User: The target is a PemK/MazF family toxin: MRKGEVWVYYDRDSQKLRPAVVVGNKLLETDNDVVIAKLTSHEPRNEYDIKLEKWKEYGLRNESTVRCSKLFTLKEHELRFYVAQIDEEMTEKIKQTITRYILD

The starting nanobody, numbered sequentially rather than by an antibody scheme, is: QVQLQESGGGLVQAGGSLRLSCAASGSNFKEQNFGWYRQAPGKQRELLASISRNGYINYADSVKDRFTISRDNAKNTVYLQINSLKPEDTAVYYCNSFGFDPNGDIREYWGQGTQVTVSS

Folding the sequences together gives this model.
């Protein structure tokens, strides 16, 4: 799994299958952990939310917002279905927004 | 509603190849995302390959050099070409799909599976 990949997982907060963006991946071969940022269909609510303008090209049903402040660690096997790879420019923006969120 | 039926499994010698097919019915095929999984006896089901409705493809590291996923929207069929087969590839192979239902929720559907047996 690479940063910027969109995967479907079971989201316990909403009790539904939801897409998410991979933002952290394993450092070692034996490490099965992945960090995701939540995707939501609502409009951005703060400066750490990024609207995915290309949601349709990614195969998502509606406009999607990356919530760069909503980070979760999952096991790789909890990611059930690969949806898309977000382009490099947007992936970099997501990474930088997460970094800013952590430092602020 | 999506109905999935796998075919193309069977007994094959090590080093051989098979082409697995997954016929989909009962839905808008081009709007569906598909994956191939396998499950050996006593093991968990593992994801091998996936192809999204927009053509994004992913492979498990263990198979990326030997397996190829494809889809034919005109035939409502997803394929998995499995090459250079090894005895450890022996398993039931499953097709699944992920798609949005009328309420916008993601739904998952599974086929019944097709057995692949690789003899040494």
């Amino acid at each position: 799994m690479r940063k910027g990949e969109v995967w479907v997982y079971y989201d316990r907060d909403s009790q539904k299958l939801r897409p998410a963006v991979v933002v952290g991946n394993k450092l070692l071969e034996t490490d099965n952990d992945v960090v995701i940022a939540k995707l939501t269909s609502h409009e951005p609510r703060n400066e750490y939310d990024i609207k995915l303008e290309k949601w349709k090209e990614y195969g998502l049903r509606n406009e999607s917002t990356v919530r760069c402040s909503k980070l979760f660690t999952l096991k790789e096997h909890e990611l059930r279905f690969y949806v898309a790879q977000i382009d490099e420019e947007m992936t970099e923006k997501i990474k930088q927004t997460i970094t800013r969120y952590i430092l602020d | 509603q999506v109905q999935l039926q796998e075919s193309g499994g069977g007994l094959v010698q090590a080093g051989g190849s098979l082409r697995l097919s997954c016929a989909a019915s009962g839905s808008n095929f081009k709007e569906q995302n598909f994956g191939w999984y396998r499950q050996a006896p006593g093991k968990q089901r593992e994801l091998l390959a996936s192809i999204s409705r927009n053509g994004y493809i992913n492979y498990a590291d263990s198979v990326k050099d030997r397996f190829t996923i494809s889809r034919d929207n005109a035939k409502n069929t997803v394929y998995l070409q499995i090459n250079s087969l090894k005895p450890e590839d022996t398993a039931v192979y499953y097709c699944n799909s992920f798609g949005f239902d009328p309420n916008g929720d993601i739904r998952e559907y599974w086929g019944q599976g097709t057995q692949v047996t690789v003899s040494s």

Expert: Every structure and outcome here is a prediction, and none comes from a measurement.

User: What does the binder edit I106V do in the first trial?

Expert: Predicted binding is essentially unchanged, so the starting design remains the baseline. In CDR3, I106 rests against the target's V8, L17 and R18. The shorter valine keeps V8 and L17 and trades R18 for F81. Elsewhere, the binder's F100 and E108 gain contacts while N33 and S50 lose theirs, and these shifts may cancel out.

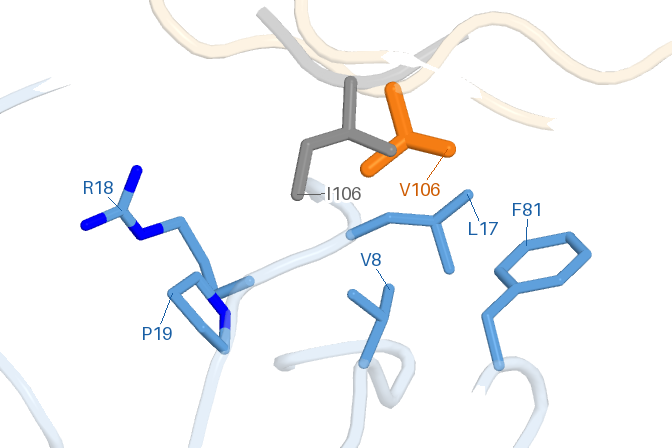
I106V is shown near target V8, L17, R18 and F81, with the old side chain gray, the new one orange and target residues blue. In every panel, a dashed line is a polar contact in that particular model; the discussion ignores those that don't recur across predictions.

User: What about S52F, in CDR2?

Expert: Computed binding goes down sharply. S52 sits against the target's V83 and hydrogen-bonds to its backbone, whereas the variant has no reliable placement on the target. Phenylalanine lacks the hydroxyl and is probably too bulky for this spot.

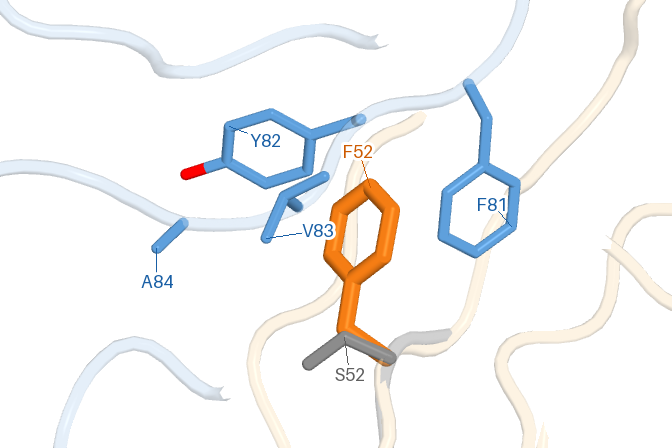
S52F is laid onto the baseline's pose beside target F81, Y82, V83 and A84.

User: And S50E?

Expert: Predicted affinity falls steeply. S50 in CDR2 lies against the target's F81, and with glutamate the binding mode becomes uncertain. A longer, charged side chain may be hard to bury beside that aromatic ring.

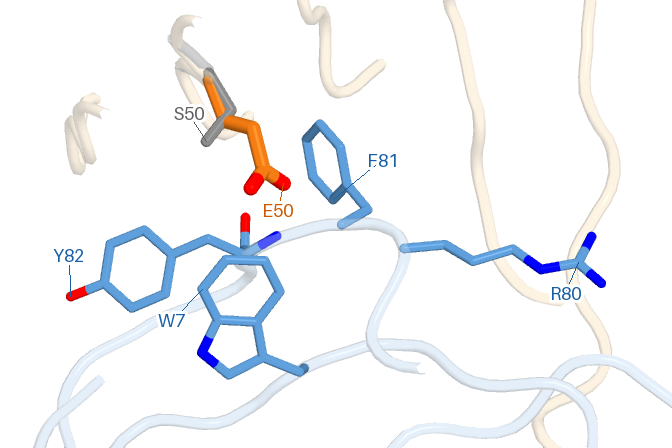
S50E is superimposed on the baseline's pose near target W7, R80, F81 and Y82.

User: How does G104R fare?

Expert: The modelled interaction gets weaker. G104 in CDR3 only grazes the target's R61. Arginine reaches the target's N62, but the binder's Y56 loses contact with target Q85. The loop may need glycine's flexibility, or a positive charge near R61 may be unfavorable.

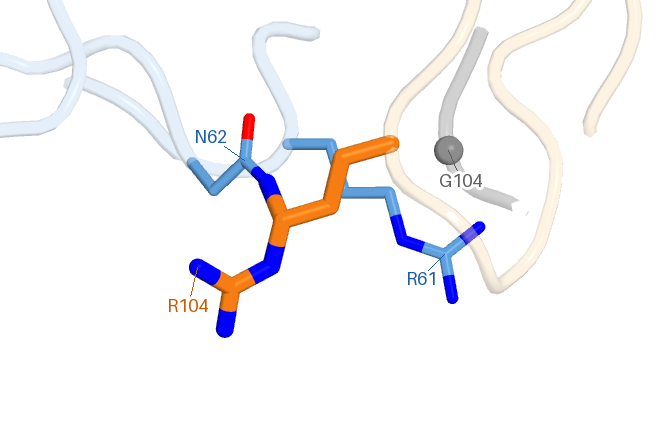
G104R is shown with target R61 and N62.

User: What happens with N54A?

Expert: Predicted affinity rises, and this becomes the baseline. N54 in CDR2 hydrogen-bonds to the backbone of the target's K56 and E57, while alanine merely brushes E57, Y58 and G59. In CDR3, G104 gains a backbone hydrogen bond to target R61, and I106 loses target R18. The contacts don't clearly explain the gain, though asparagine's bonds may not repay the cost of shedding its water.

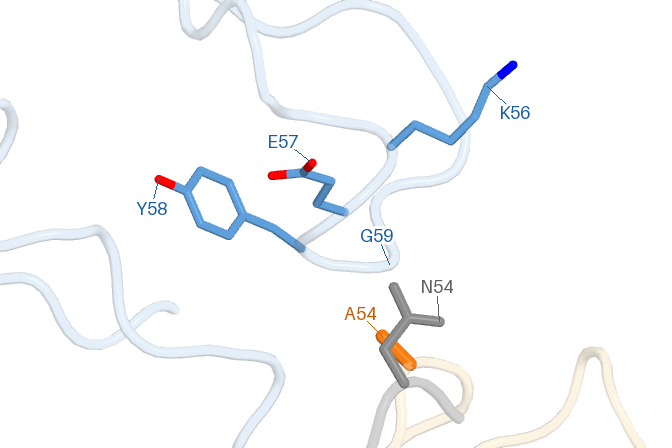
N54A is shown beside target K56, E57, Y58 and G59.

User: What does I106V do on this baseline?

Expert: Here it is expected to hurt, so I106 stays. Both side chains touch the target's V8 and L17, but their surroundings shift. The binder's R53 loses its hydrogen bond to target G59, binder F98 leaves target R80, and the G104 backbone bond moves from target R61 to R18. Added packing by the binder's F100 apparently fails to compensate.

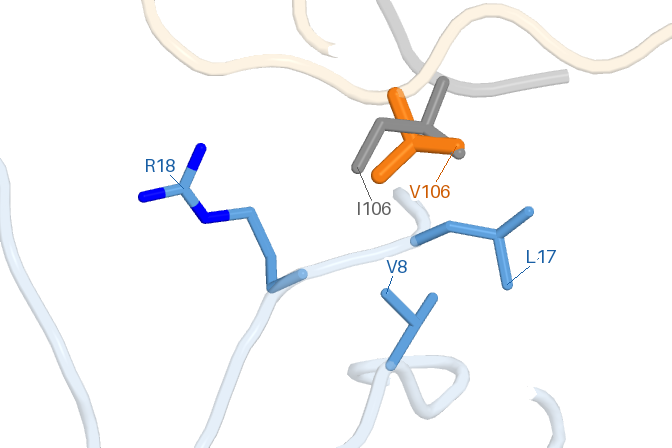
I106V is shown with target V8, L17 and R18.

User: And S52F, now that A54 is present?

Expert: Predicted binding is again greatly reduced. Serine nestles against the target's F81 and V83 and bonds to the V83 backbone, while phenylalanine leaves no trustworthy arrangement of the complex. This position seems to need a small hydrogen-bonding residue.

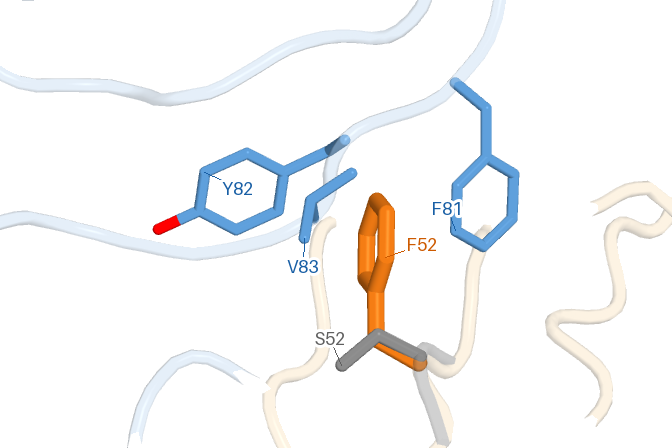
S52F is overlaid on the baseline's pose next to target F81, Y82 and V83.

User: What about its neighbor, I51F?

Expert: Computed binding goes down. Either residue only skims the target's F81, and the binder's A54 gains contact with target Y58, so the contacts don't account for the loss. The larger ring might disturb the nanobody's own packing beneath CDR2.

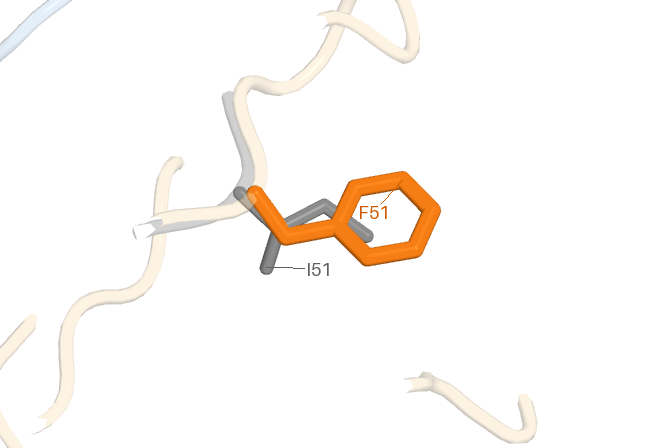
I51F is shown with no target residue close enough to draw.

User: How does the combination S50T/A54G/I57V do?

Expert: The modelled interaction gets much weaker. In the baseline, S50 lies against the target's F81, while A54 and I57 make only glancing contact with the target. The variant cannot be placed with confidence, and no single one of these CDR2 edits can be blamed.

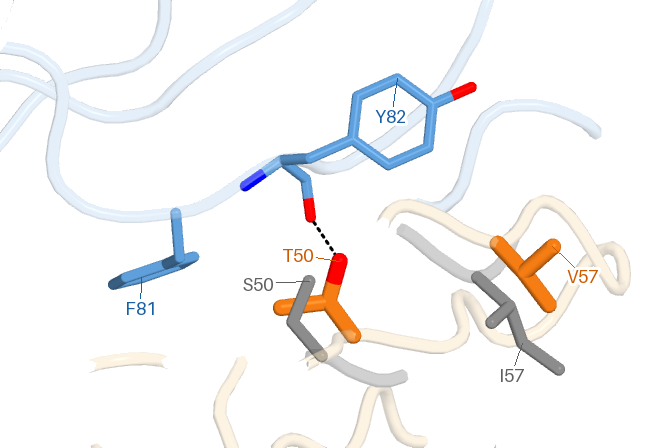
The S50T and I57V edits are shown with target F81 and Y82.

User: What does F98W do?

Expert: Predicted affinity rises sharply, making N54A/F98W the baseline. In CDR3, F98 contacts the target's V8, L17, R80 and F81. Tryptophan keeps V8 and F81, gives up the others and reaches V83, so its larger ring plausibly covers this hydrophobic patch better. The binder's R53 also gains a hydrogen bond to the backbone of target L60, and binder E108 meets F81 as N33 and S50 leave it.

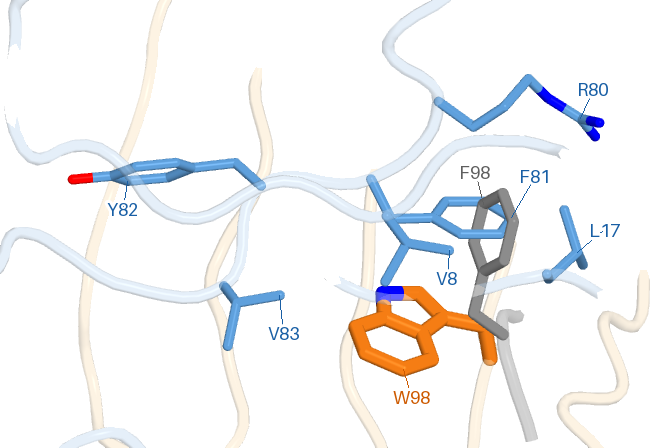
F98W is shown among target V8, L17, R80, F81 and V83.

User: And R53G/Y56Q/N58P?

Expert: Computed binding drops a long way. Glycine loses R53's hydrogen bonds to the backbone of the target's G59 and L60. Q56 hydrogen-bonds to target Y82 and Q85, but lacks the ring that lay against target Y58 and Y82. P58 keeps Y82 and loses target W7. The binder's S52 also lets go of target V83, and new framework contacts apparently cannot make up the difference. Each edit's share is unknown.

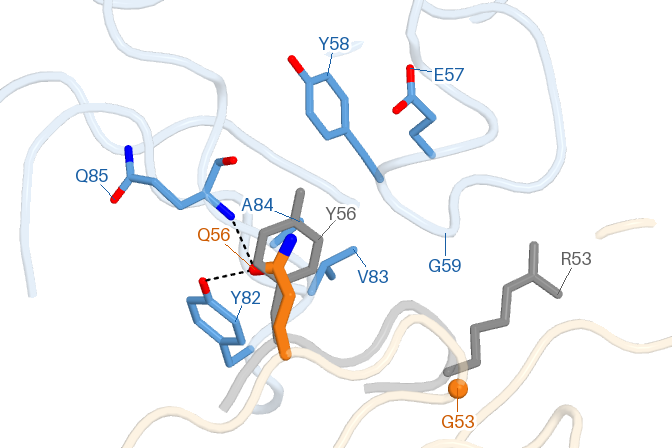
The Y56Q and R53G edits are shown with target Y58, G59, Y82, A84 and Q85.

User: What about G104L?

Expert: Predicted binding is reduced. Leucine swaps glycine's faint contact with the target's R61 for equally faint ones with L17, R18 and N62. Since both a charged and a hydrophobic replacement do worse, glycine's small size or backbone freedom probably matters.

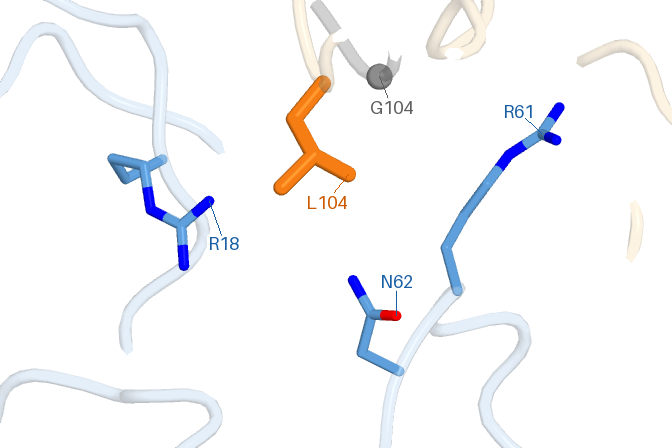
G104L is shown near target R18, R61 and N62.

User: How does Y56F/N58K/I106V fare?

Expert: The modelled interaction gets stronger, and all three edits join the baseline. F56 keeps tyrosine's contacts with the target's Y58, Y82, A84 and Q85, suggesting the hydroxyl is dispensable. K58 still lies along target W7 and Y82 and adds a salt bridge to E5. V106 keeps target L17 but loses V8, which the binder's F100 now touches. The salt bridge is a plausible contributor, but this trial doesn't isolate it.

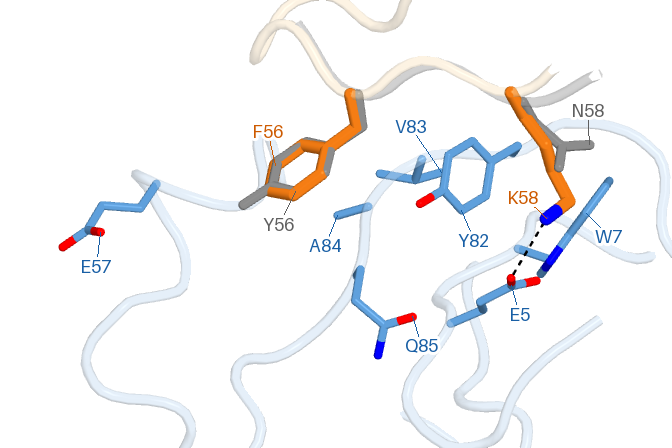
The Y56F and N58K edits are shown with target E5, W7, Y82, A84 and Q85.

User: What happens with A54Y?

Expert: Predicted affinity falls heavily. Tyrosine presses against the target's K56, E57 and G59, in a region alanine hardly reaches. However, the binder's S52 and R53 lose their hydrogen bonds to the backbone of target V83 and G59, respectively. The ring probably pushes CDR2 out of position.

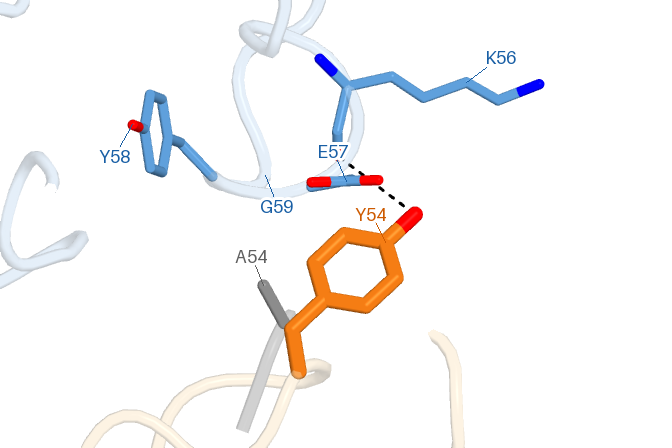
A54Y is shown beside target K56, E57, Y58 and G59.

User: And W98I?

Expert: It is expected to hurt badly. Tryptophan spans the target's V8, F81 and V83, while isoleucine reaches only F81. The binder's N33 and S50 return to F81 as E108 leaves it. Hydrophobicity alone seems insufficient without a broad ring.

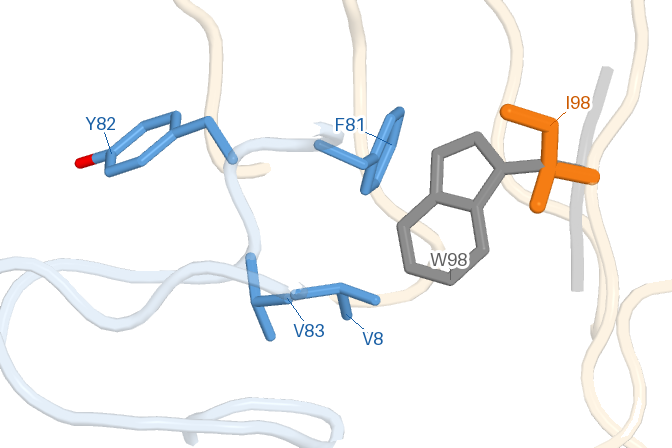
W98I is shown with target V8, F81, Y82 and V83.

User: What does F100Q do?

Expert: Computed binding goes down, so F100 stays. Its ring in CDR3 touches the target's V8 and R61. Glutamine keeps R61 and adds a hydrogen bond to it but loses V8, suggesting that the nonpolar contact is worth more here.

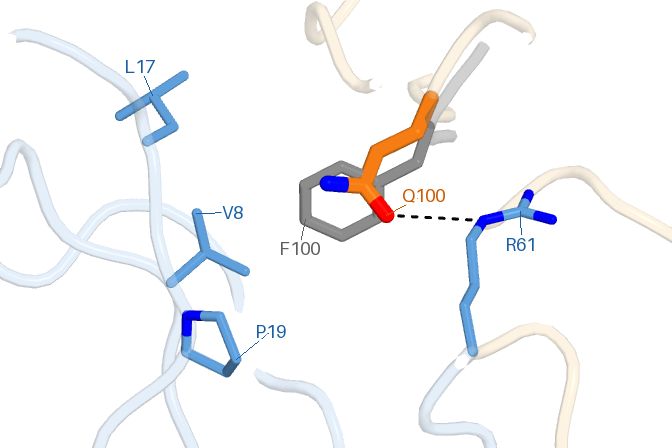
F100Q is shown near target V8, L17, P19 and R61.

User: Which design is best overall, and what does this target want from a binder?

Expert: The best is N54A/Y56F/N58K/F98W/I106V, with predicted binding greatly improved over the start: QVQLQESGGGLVQAGGSLRLSCAASGSNFKEQNFGWYRQAPGKQRELLASISRAGFIKYADSVKDRFTISRDNAKNTVYLQINSLKPEDTAVYYCNSWGFDPNGDVREYWGQGTQVTVSS

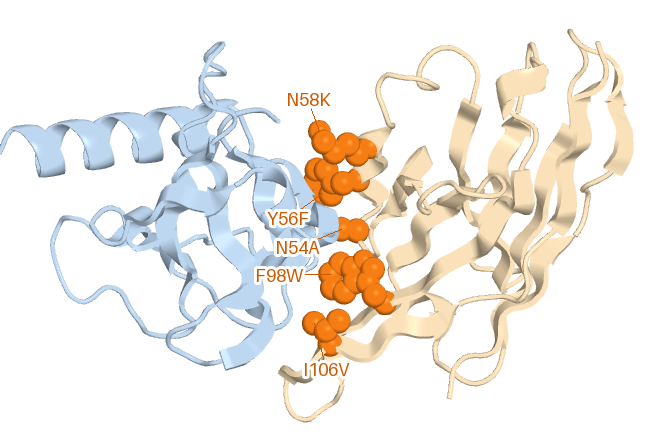
The final complex is shown with the target pale blue, the binder pale orange and the side chains that differ from the start as orange spheres.

In CDR3, the predictions favor hydrophobic coverage of the target's strands. That means a broad aromatic at binder position 98, with tryptophan the best tried, over target V8, F81 and V83, and phenylalanine at 100 against target V8 and R61. An aliphatic residue at 106 meets target L17, though valine alone shows no advantage over isoleucine.

In CDR2, they favor serine at 52 and arginine at 53, bonding to the target backbone at V83 and G59, with a small alanine at 54. They also favor an aromatic at 56 against target Y58 and Y82, and lysine at 58 near target E5, although positions 53, 56 and 58 are edited only in combinations.

The predictions argue against bulky rings at binder positions 51, 52 and 54, glutamate at 50, large replacements for G104, and giving up the rings at 98 and 100.